# Side-chain replacements in a minibinder against a Bacteroidales peptidyl-prolyl cis-trans isomerase

## The target surface

The surface covered by the binder lay across several strands of a Bacteroidales peptidyl-prolyl cis-trans isomerase and extended onto neighbouring loops and helices. It combined aromatic and aliphatic side chains with charged ones, chiefly aspartates.

Target sequence: MSKKTEYLQKNADFLAALRKEEDIKELPCGVFYRIVAEGKGVSRQPNIRSVVSVHYTGTLINGRIFDDTRRIKCPAAFRLKDVITGWQIALPRMHVGDRWIIYIPSEAGYGKRAIGQIPGNSTLIFDVELLSIA

Starting 70-residue minibinder: GPAEEIRRRFRPPRSFAPLVERYGVEAFARATGLSVQRVASIYYFYKPPEVFSPEAREYYRELVRRLKPQ

Here is the predicted structure of the unmutated complex.
Amino acid sequence: MSKKTEYLQKNADFLAALRKEEDIKELPCGVFYRIVAEGKGVSRQPNIRSVVSVHYTGTLINGRIFDDTRRIKCPAAFRLKDVITGWQIALPRMHVGDRWIIYIPSEAGYGKRAIGQIPGNSTLIFDVELLSIA
Amino acid sequence: GPAEEIRRRFRPPRSFAPLVERYGVEAFARATGLSVQRVASIYYFYKPPEVFSPEAREYYRELVRRLKPQ
Repeated sequence: MSKKTEYLQKNADFLAALRKEEDIKELPCGVFYRIVAEGKGVSRQPNIRSVVSVHYTGTLINGRIFDDTRRIKCPAAFRLKDVITGWQIALPRMHVGDRWIIYIPSEAGYGKRAIGQIPGNSTLIFDVELLSIA
Repeated sequence: GPAEEIRRRFRPPRSFAPLVERYGVEAFARATGLSVQRVASIYYFYKPPEVFSPEAREYYRELVRRLKPQ
């Protein structure tokens, strides 16, 4: 078994185990999430055309951080349609003030090809706080 | 491919927005090693200036100036 196949299996196994956890919720395309904190009151949800501002930390299943807005203390902002599919699925279900851990299979993330320090076939784990909808 | 074209042409900061517009956020992410979300955020703050504070614009311009192709 190649290192590539072994890594793919480890990422698949991580998601399979995650699915069994009590506080894990399932979304389309194999995306999962866990609620860390909920915003107050009834607030708007973004849609695919929304511009959102977030804090996030992205990690791999081995714990390696590949992106972190909190370390630099500068939130990210973008049109939701311009980011990975997993975010396009998860964020429209969030309300302002929510903080979720979102687990994204590679098919809804970066796919089979590596990006920088992120190997191909990686499950992406994002701790996302939705700060605002512009 | 697109990532190689970007690596060849990228001259920060001026080439950032045109290259993202031409090749897309994902190709730029692959060329630089940045995450897709990071590229999308830089592009958003860099391109539509009326939505950015002067401080945020200055931060992102400096970030792009320091960015190097991988």

All structures, and all verdicts on whether binding rose, fell or held steady, came from computation rather than measurement. Each variant was built from and compared with the reference, meaning the best design up to that point. Replacements always refer to the binder.

## Binder helix 4 and the loop leading into it

The predicted effect of S35H was negative. Neither serine nor the bulkier histidine at this loop position gave a reliably placed complex, so contacts could not explain the difference.

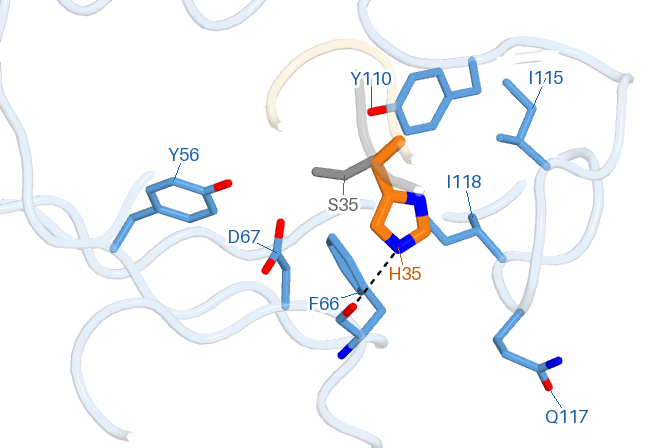
S35H, with the old side chain in gray, the new one in orange, and target residues including Y56, F66, D67 and Y110 in blue. These views use one predicted model apiece and draw its polar contacts as dashes; the text follows the consensus of the predictions, so the two can differ.

Q37S+S41F weakened the modelled interaction. It shortened one polar side chain on helix 4 and made another aromatic. The binding geometry remained uncertain, and neither replacement could be blamed individually.

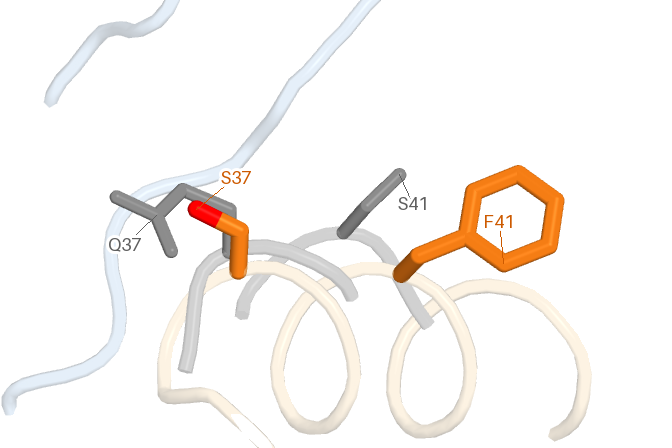
Q37S+S41F, with the old binder laid onto the new pose and no target residue near enough to draw.

R38E, a charge reversal on helix 4, had a negative predicted effect. No dependable contacts could be assigned to either the arginine or the glutamate.

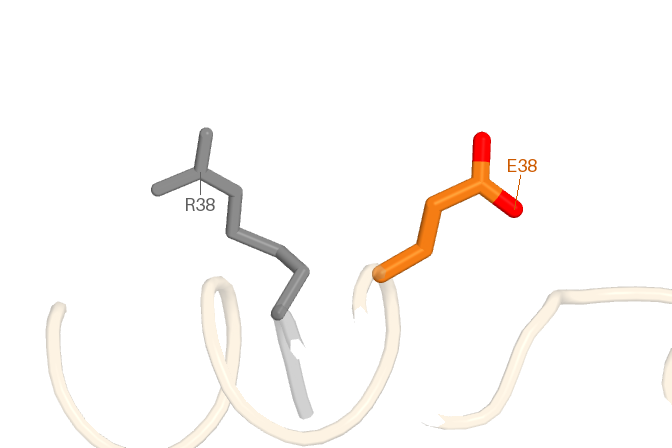
R38E, with the old binder superimposed on the new pose and no target residue within drawing range.

With F45H, the modelled interaction stayed about the same. The more polar ring on helix 4 left the binder's placement unresolved, and the starting design remained the reference.

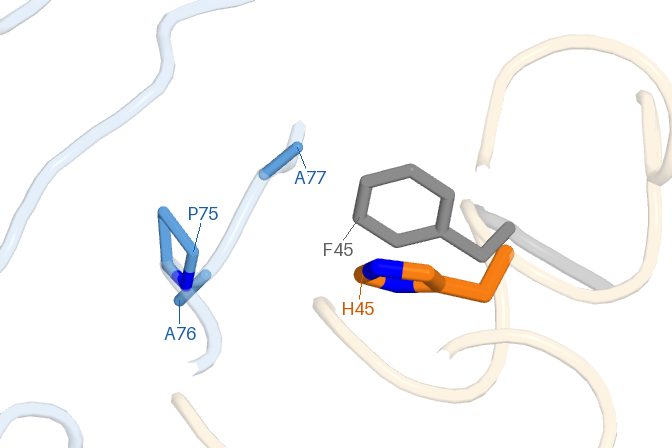
F45H beside target P75, A76 and A77.

S35T made the modelled interaction stronger. The previously uncertain complex now had a defined geometry, in which binder T35 lay against target F66 and D67 and hydrogen-bonded to D67. Threonine keeps the hydroxyl of serine, which histidine lacks, and adds a methyl group that may have improved packing or steadied the loop. This variant became the reference.

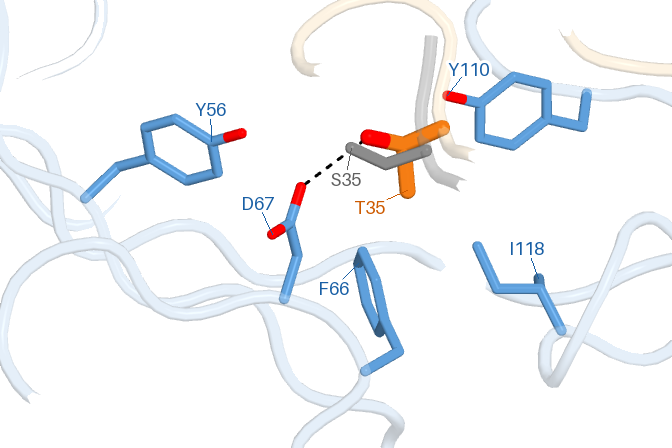
S35T with target Y56, F66, D67, Y110 and I118.

## Helix 4 against the target's hydrophobic residues

For Q37P, the predicted effect was negative. Binder Q37 had nestled among target Y56, V83, I84 and W87 and hydrogen-bonded to target Y110, whereas the variant could not be placed reliably. Proline lacks the side-chain amide, which may have mattered in this particular background.

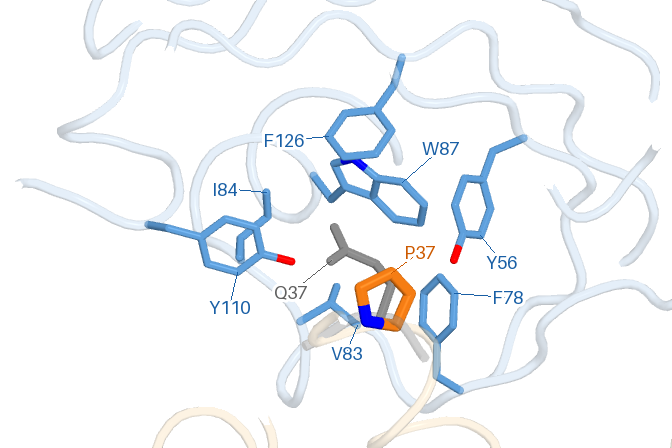
Q37P among target residues including Y56, V83, W87 and Y110.

A40M+Y44F left the modelled interaction much weaker. In the reference, binder A40 touched target F78 and D82, and binder Y44 rested on target V51, A77 and F78. The variant had no well-defined placement. Crowding by the longer methionine was plausible, but could not be separated from removal of the tyrosine hydroxyl.

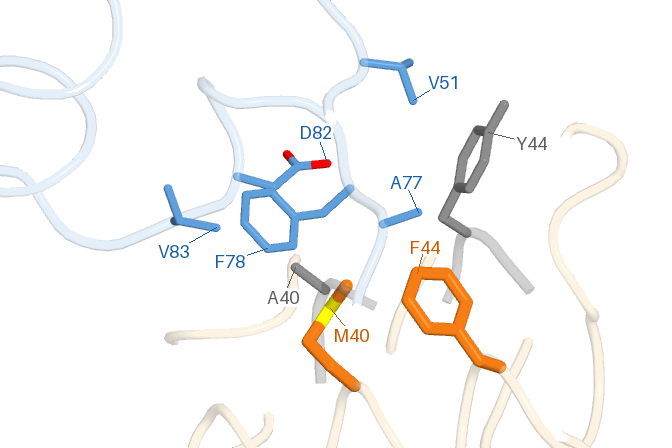
A40M+Y44F laid onto the earlier design's pose, with target V51, A77, F78, D82 and V83.

Q37Y had a strongly negative predicted effect. The packing and hydrogen bond of the glutamine gave way to an unresolved complex, suggesting that a large, rigid ring fitted poorly among the target's own aromatic side chains.

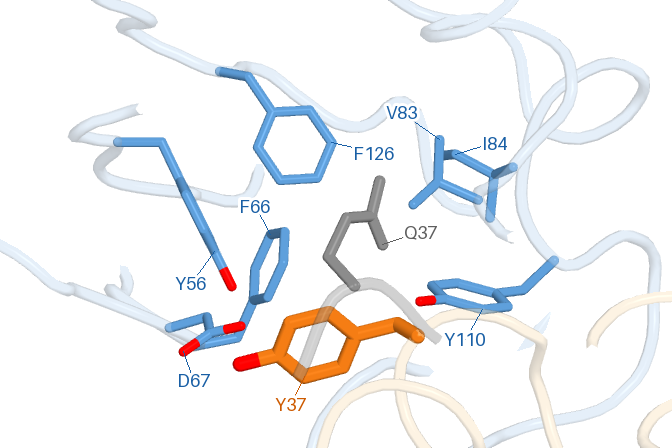
Q37Y laid onto the earlier design's pose, with target residues including Y56, F66, V83 and Y110.

The modelled interaction became much stronger with Y44L+P48A. Binder L44 retained the tyrosine's contacts with target A77 and F78 but not with target V51, while loop position 48 made no persistent contact before or after. Elsewhere, binder Q37 reached target F78, binder R38 gained a hydrogen bond to the target D68 backbone, and binder Y60 left target C74. The smaller leucine may have let the helix seat better, or removing proline may have relaxed the loop. Neither replacement was tested alone, and both passed into the new reference.

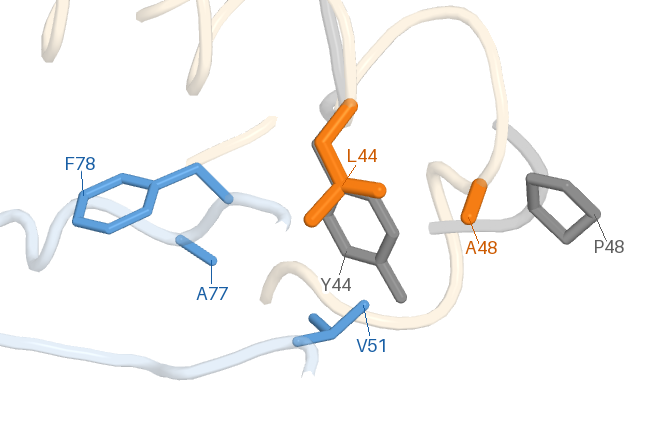
Y44L+P48A with target V51, A77 and F78.

## Helix 4 and its flanking contacts

V51F was roughly neutral in its predicted effect. The binder's loop valine had only grazed target A77, whereas phenylalanine reached target V51 and A134. Binder Q37 meanwhile lost contact with target F78, possibly offsetting the added packing. The replacement was not kept.

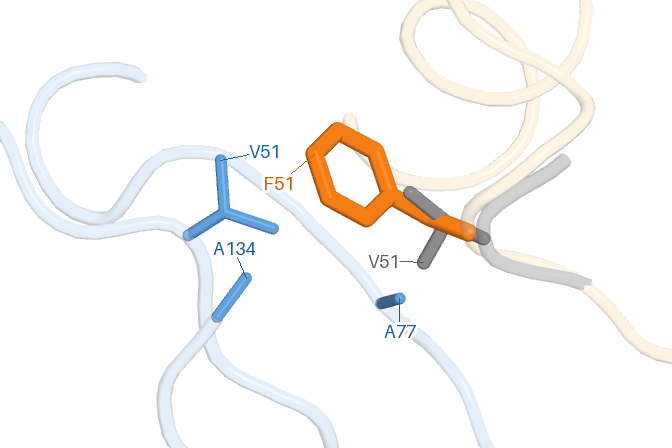
Binder replacement V51F with the target's V51, A77 and A134.

V36E+L44R produced a weaker modelled interaction. Like valine, binder E36 touched target I84 and Y110 and hydrogen-bonded through its backbone to Y110, but it lost target V83 and added a hydrogen bond to the I84 backbone. Binder R44 kept target A77 and F78 and gained target V51, while bringing its positive charge near target R79. Binder Q37 also lost target I84, and binder R38 lost its bond to the target D68 backbone. Charge repulsion and the cost of placing glutamate on a nonpolar surface could each have contributed.

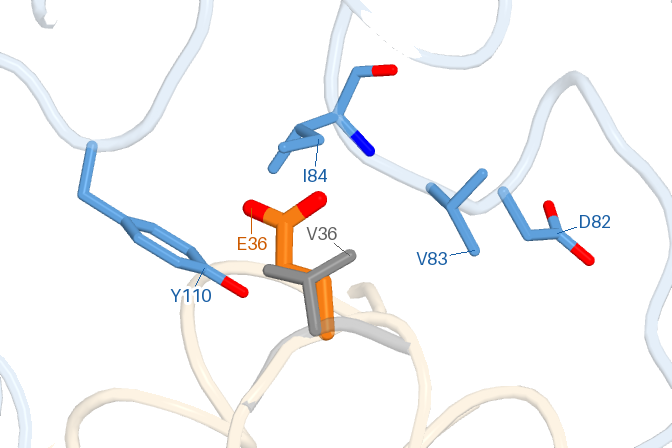
V36E with target D82, V83, I84 and Y110.

Y59F, on helix 5, left the modelled interaction essentially unchanged and was not adopted. Both rings lay against target I72 and C74, implying that the hydroxyl added little.

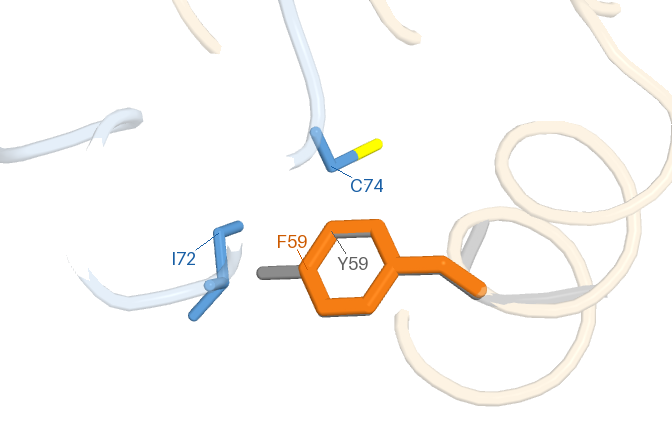
Y59F beside target I72 and C74.

The predicted effect of Q37A+R38E was strongly negative. Binder Q37 had contacted target Y56, F78, V83, I84 and W87 and hydrogen-bonded to target Y110. Binder R38 had formed a salt bridge with target D67 and a hydrogen bond to the target D68 backbone. The variant could no longer be positioned with confidence. Glutamate would be expected to repel D67, consistent with the earlier result for R38E alone, and alanine may also have left a gap.

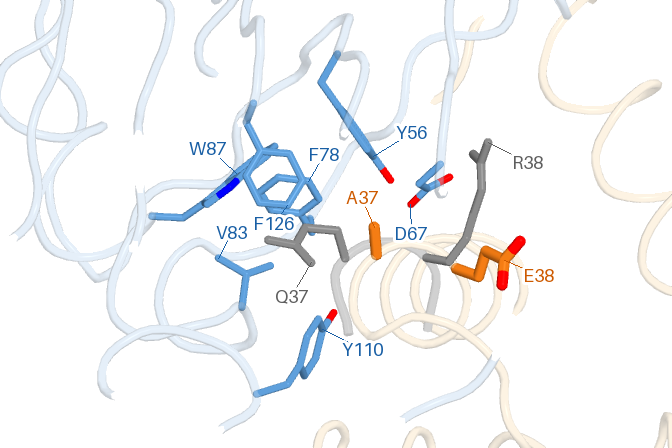
Q37A+R38E laid onto the earlier design's pose, with target residues including Y56, D67, W87 and Y110.

Y46L strengthened the modelled interaction and was carried into the reference. Neither side chain at this helix 4 position touched the target consistently, so direct contacts did not explain the gain. Binder Y60 returned to target C74 while binder Q37 lost target I84, suggesting an indirect adjustment in how the helices sat.

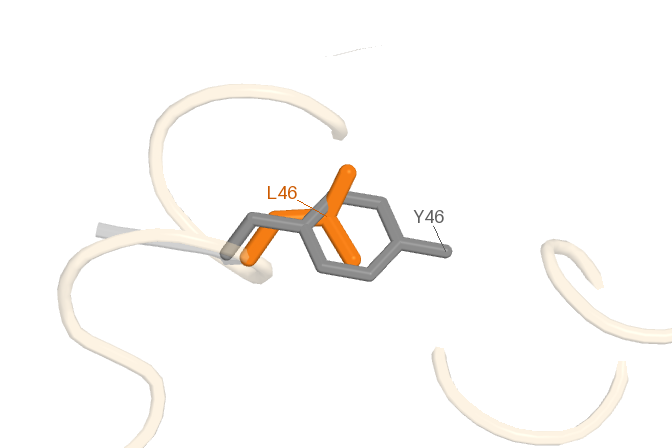
Y46L, with no target residue close enough to be shown.

With V25W+A40Q, the predicted effect was negative. On helix 3, tryptophan touched target D82 as valine had. Binder Q40 stayed against target F78 but exchanged the alanine's packing with D82 for a hydrogen bond to that residue's backbone. Binder E26 and V36 reached target I115, and binder Q37 reached target F126. However, binder R30 lost its hydrogen bonds to the target backbone at Y110 and R113, and binder V36 left target V83. Either larger side chain may have shifted the binder, sacrificing contacts more useful than those gained.

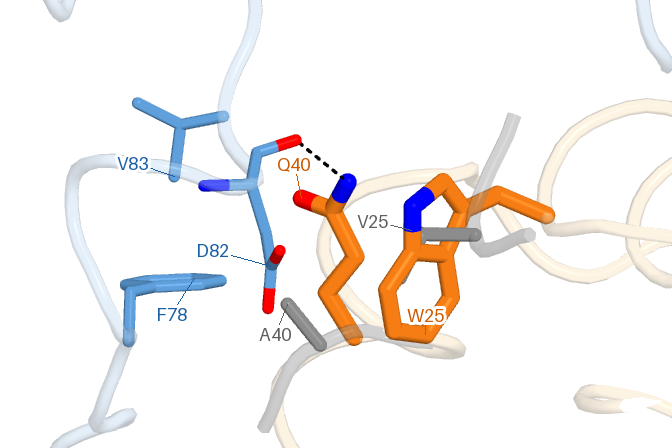
V25W+A40Q with target F78, D82 and V83.

## The pocket around target Y56 and W87

The modelled interaction weakened with Q37D. Glutamine had touched target Y56, F78, V83 and W87 and hydrogen-bonded to target Y110, but aspartate retained only V83. Binder T35 also lost its packing and hydrogen bond with target D67, and binder S41 left target A76. A short, charged side chain was probably ill suited to this largely nonpolar pocket.

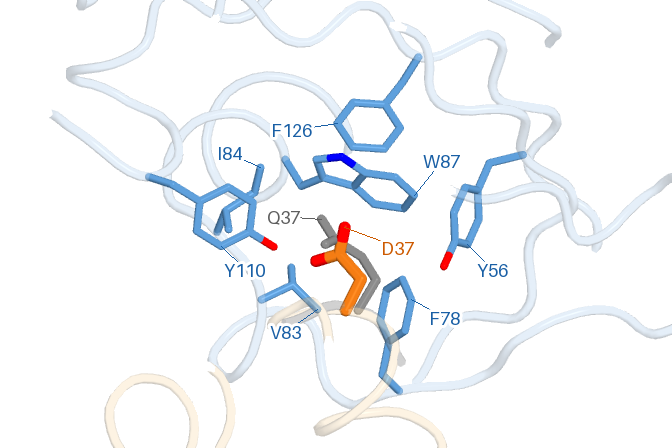
Q37D among target residues including Y56, F78, V83, W87 and Y110.

Q37P, repeated on the updated reference, had little predicted effect and was not retained. Proline preserved packing with target Y56, F78 and W87, although it lost target V83 and the hydrogen bond to target Y110, and binder A40 left target D82. Because the same replacement had been unfavorable earlier, the intervening changes may have made the interface less dependent on the glutamine.

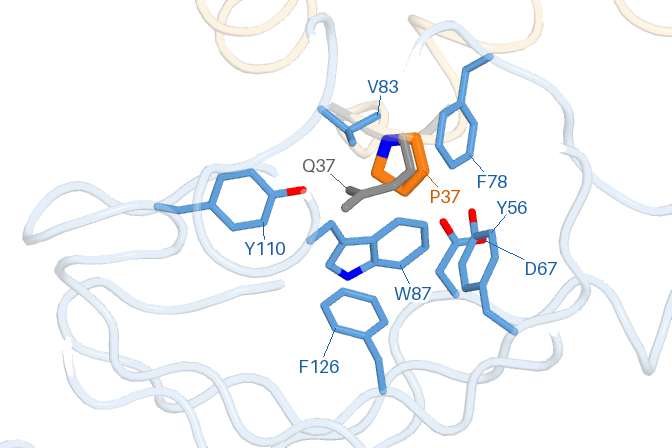
Q37P with target residues including Y56, F78, W87 and Y110.

## The whole interface

The best design carried S35T+Y44L+Y46L+P48A. Its modelled interaction was much stronger than that of the starting design, and its interface was predicted with confidence.

Final sequence: GPAEEIRRRFRPPRSFAPLVERYGVEAFARATGLTVQRVASIYLFLKAPEVFSPEAREYYRELVRRLKPQ

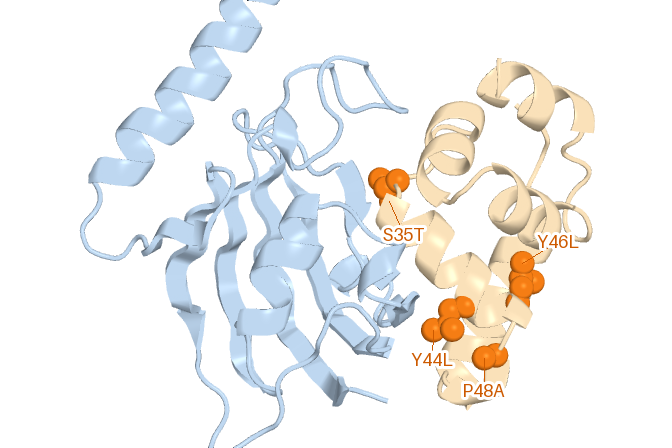
The final complex, with the target in pale blue, the binder in pale orange and the side chains that differ from the start as orange spheres.

The predictions favored an interface centred on helix 4 and the preceding loop. Threonine at binder position 35 and arginine at 38 complemented target D67 with a hydrogen bond and a salt bridge. Glutamine at 37 suited the aromatic pocket while bonding to target Y110, and proline matched it only in the later background. Modest nonpolar side chains at binder positions 36, 40 and 44 covered the surface around target A77, F78, V83 and I84, although the evidence for each came from paired replacements.

On the flanks, binder R30 bonded to the target backbone, and either tyrosine or phenylalanine at binder position 59 served against target I72 and C74. Away from direct contact, the predictions favored binder L46 and, together with L44, A48. They disfavored histidine at 35, aspartate or tyrosine at 37, glutamate at 38, charges introduced together at 36 and 44, and the tested pairs that enlarged position 40.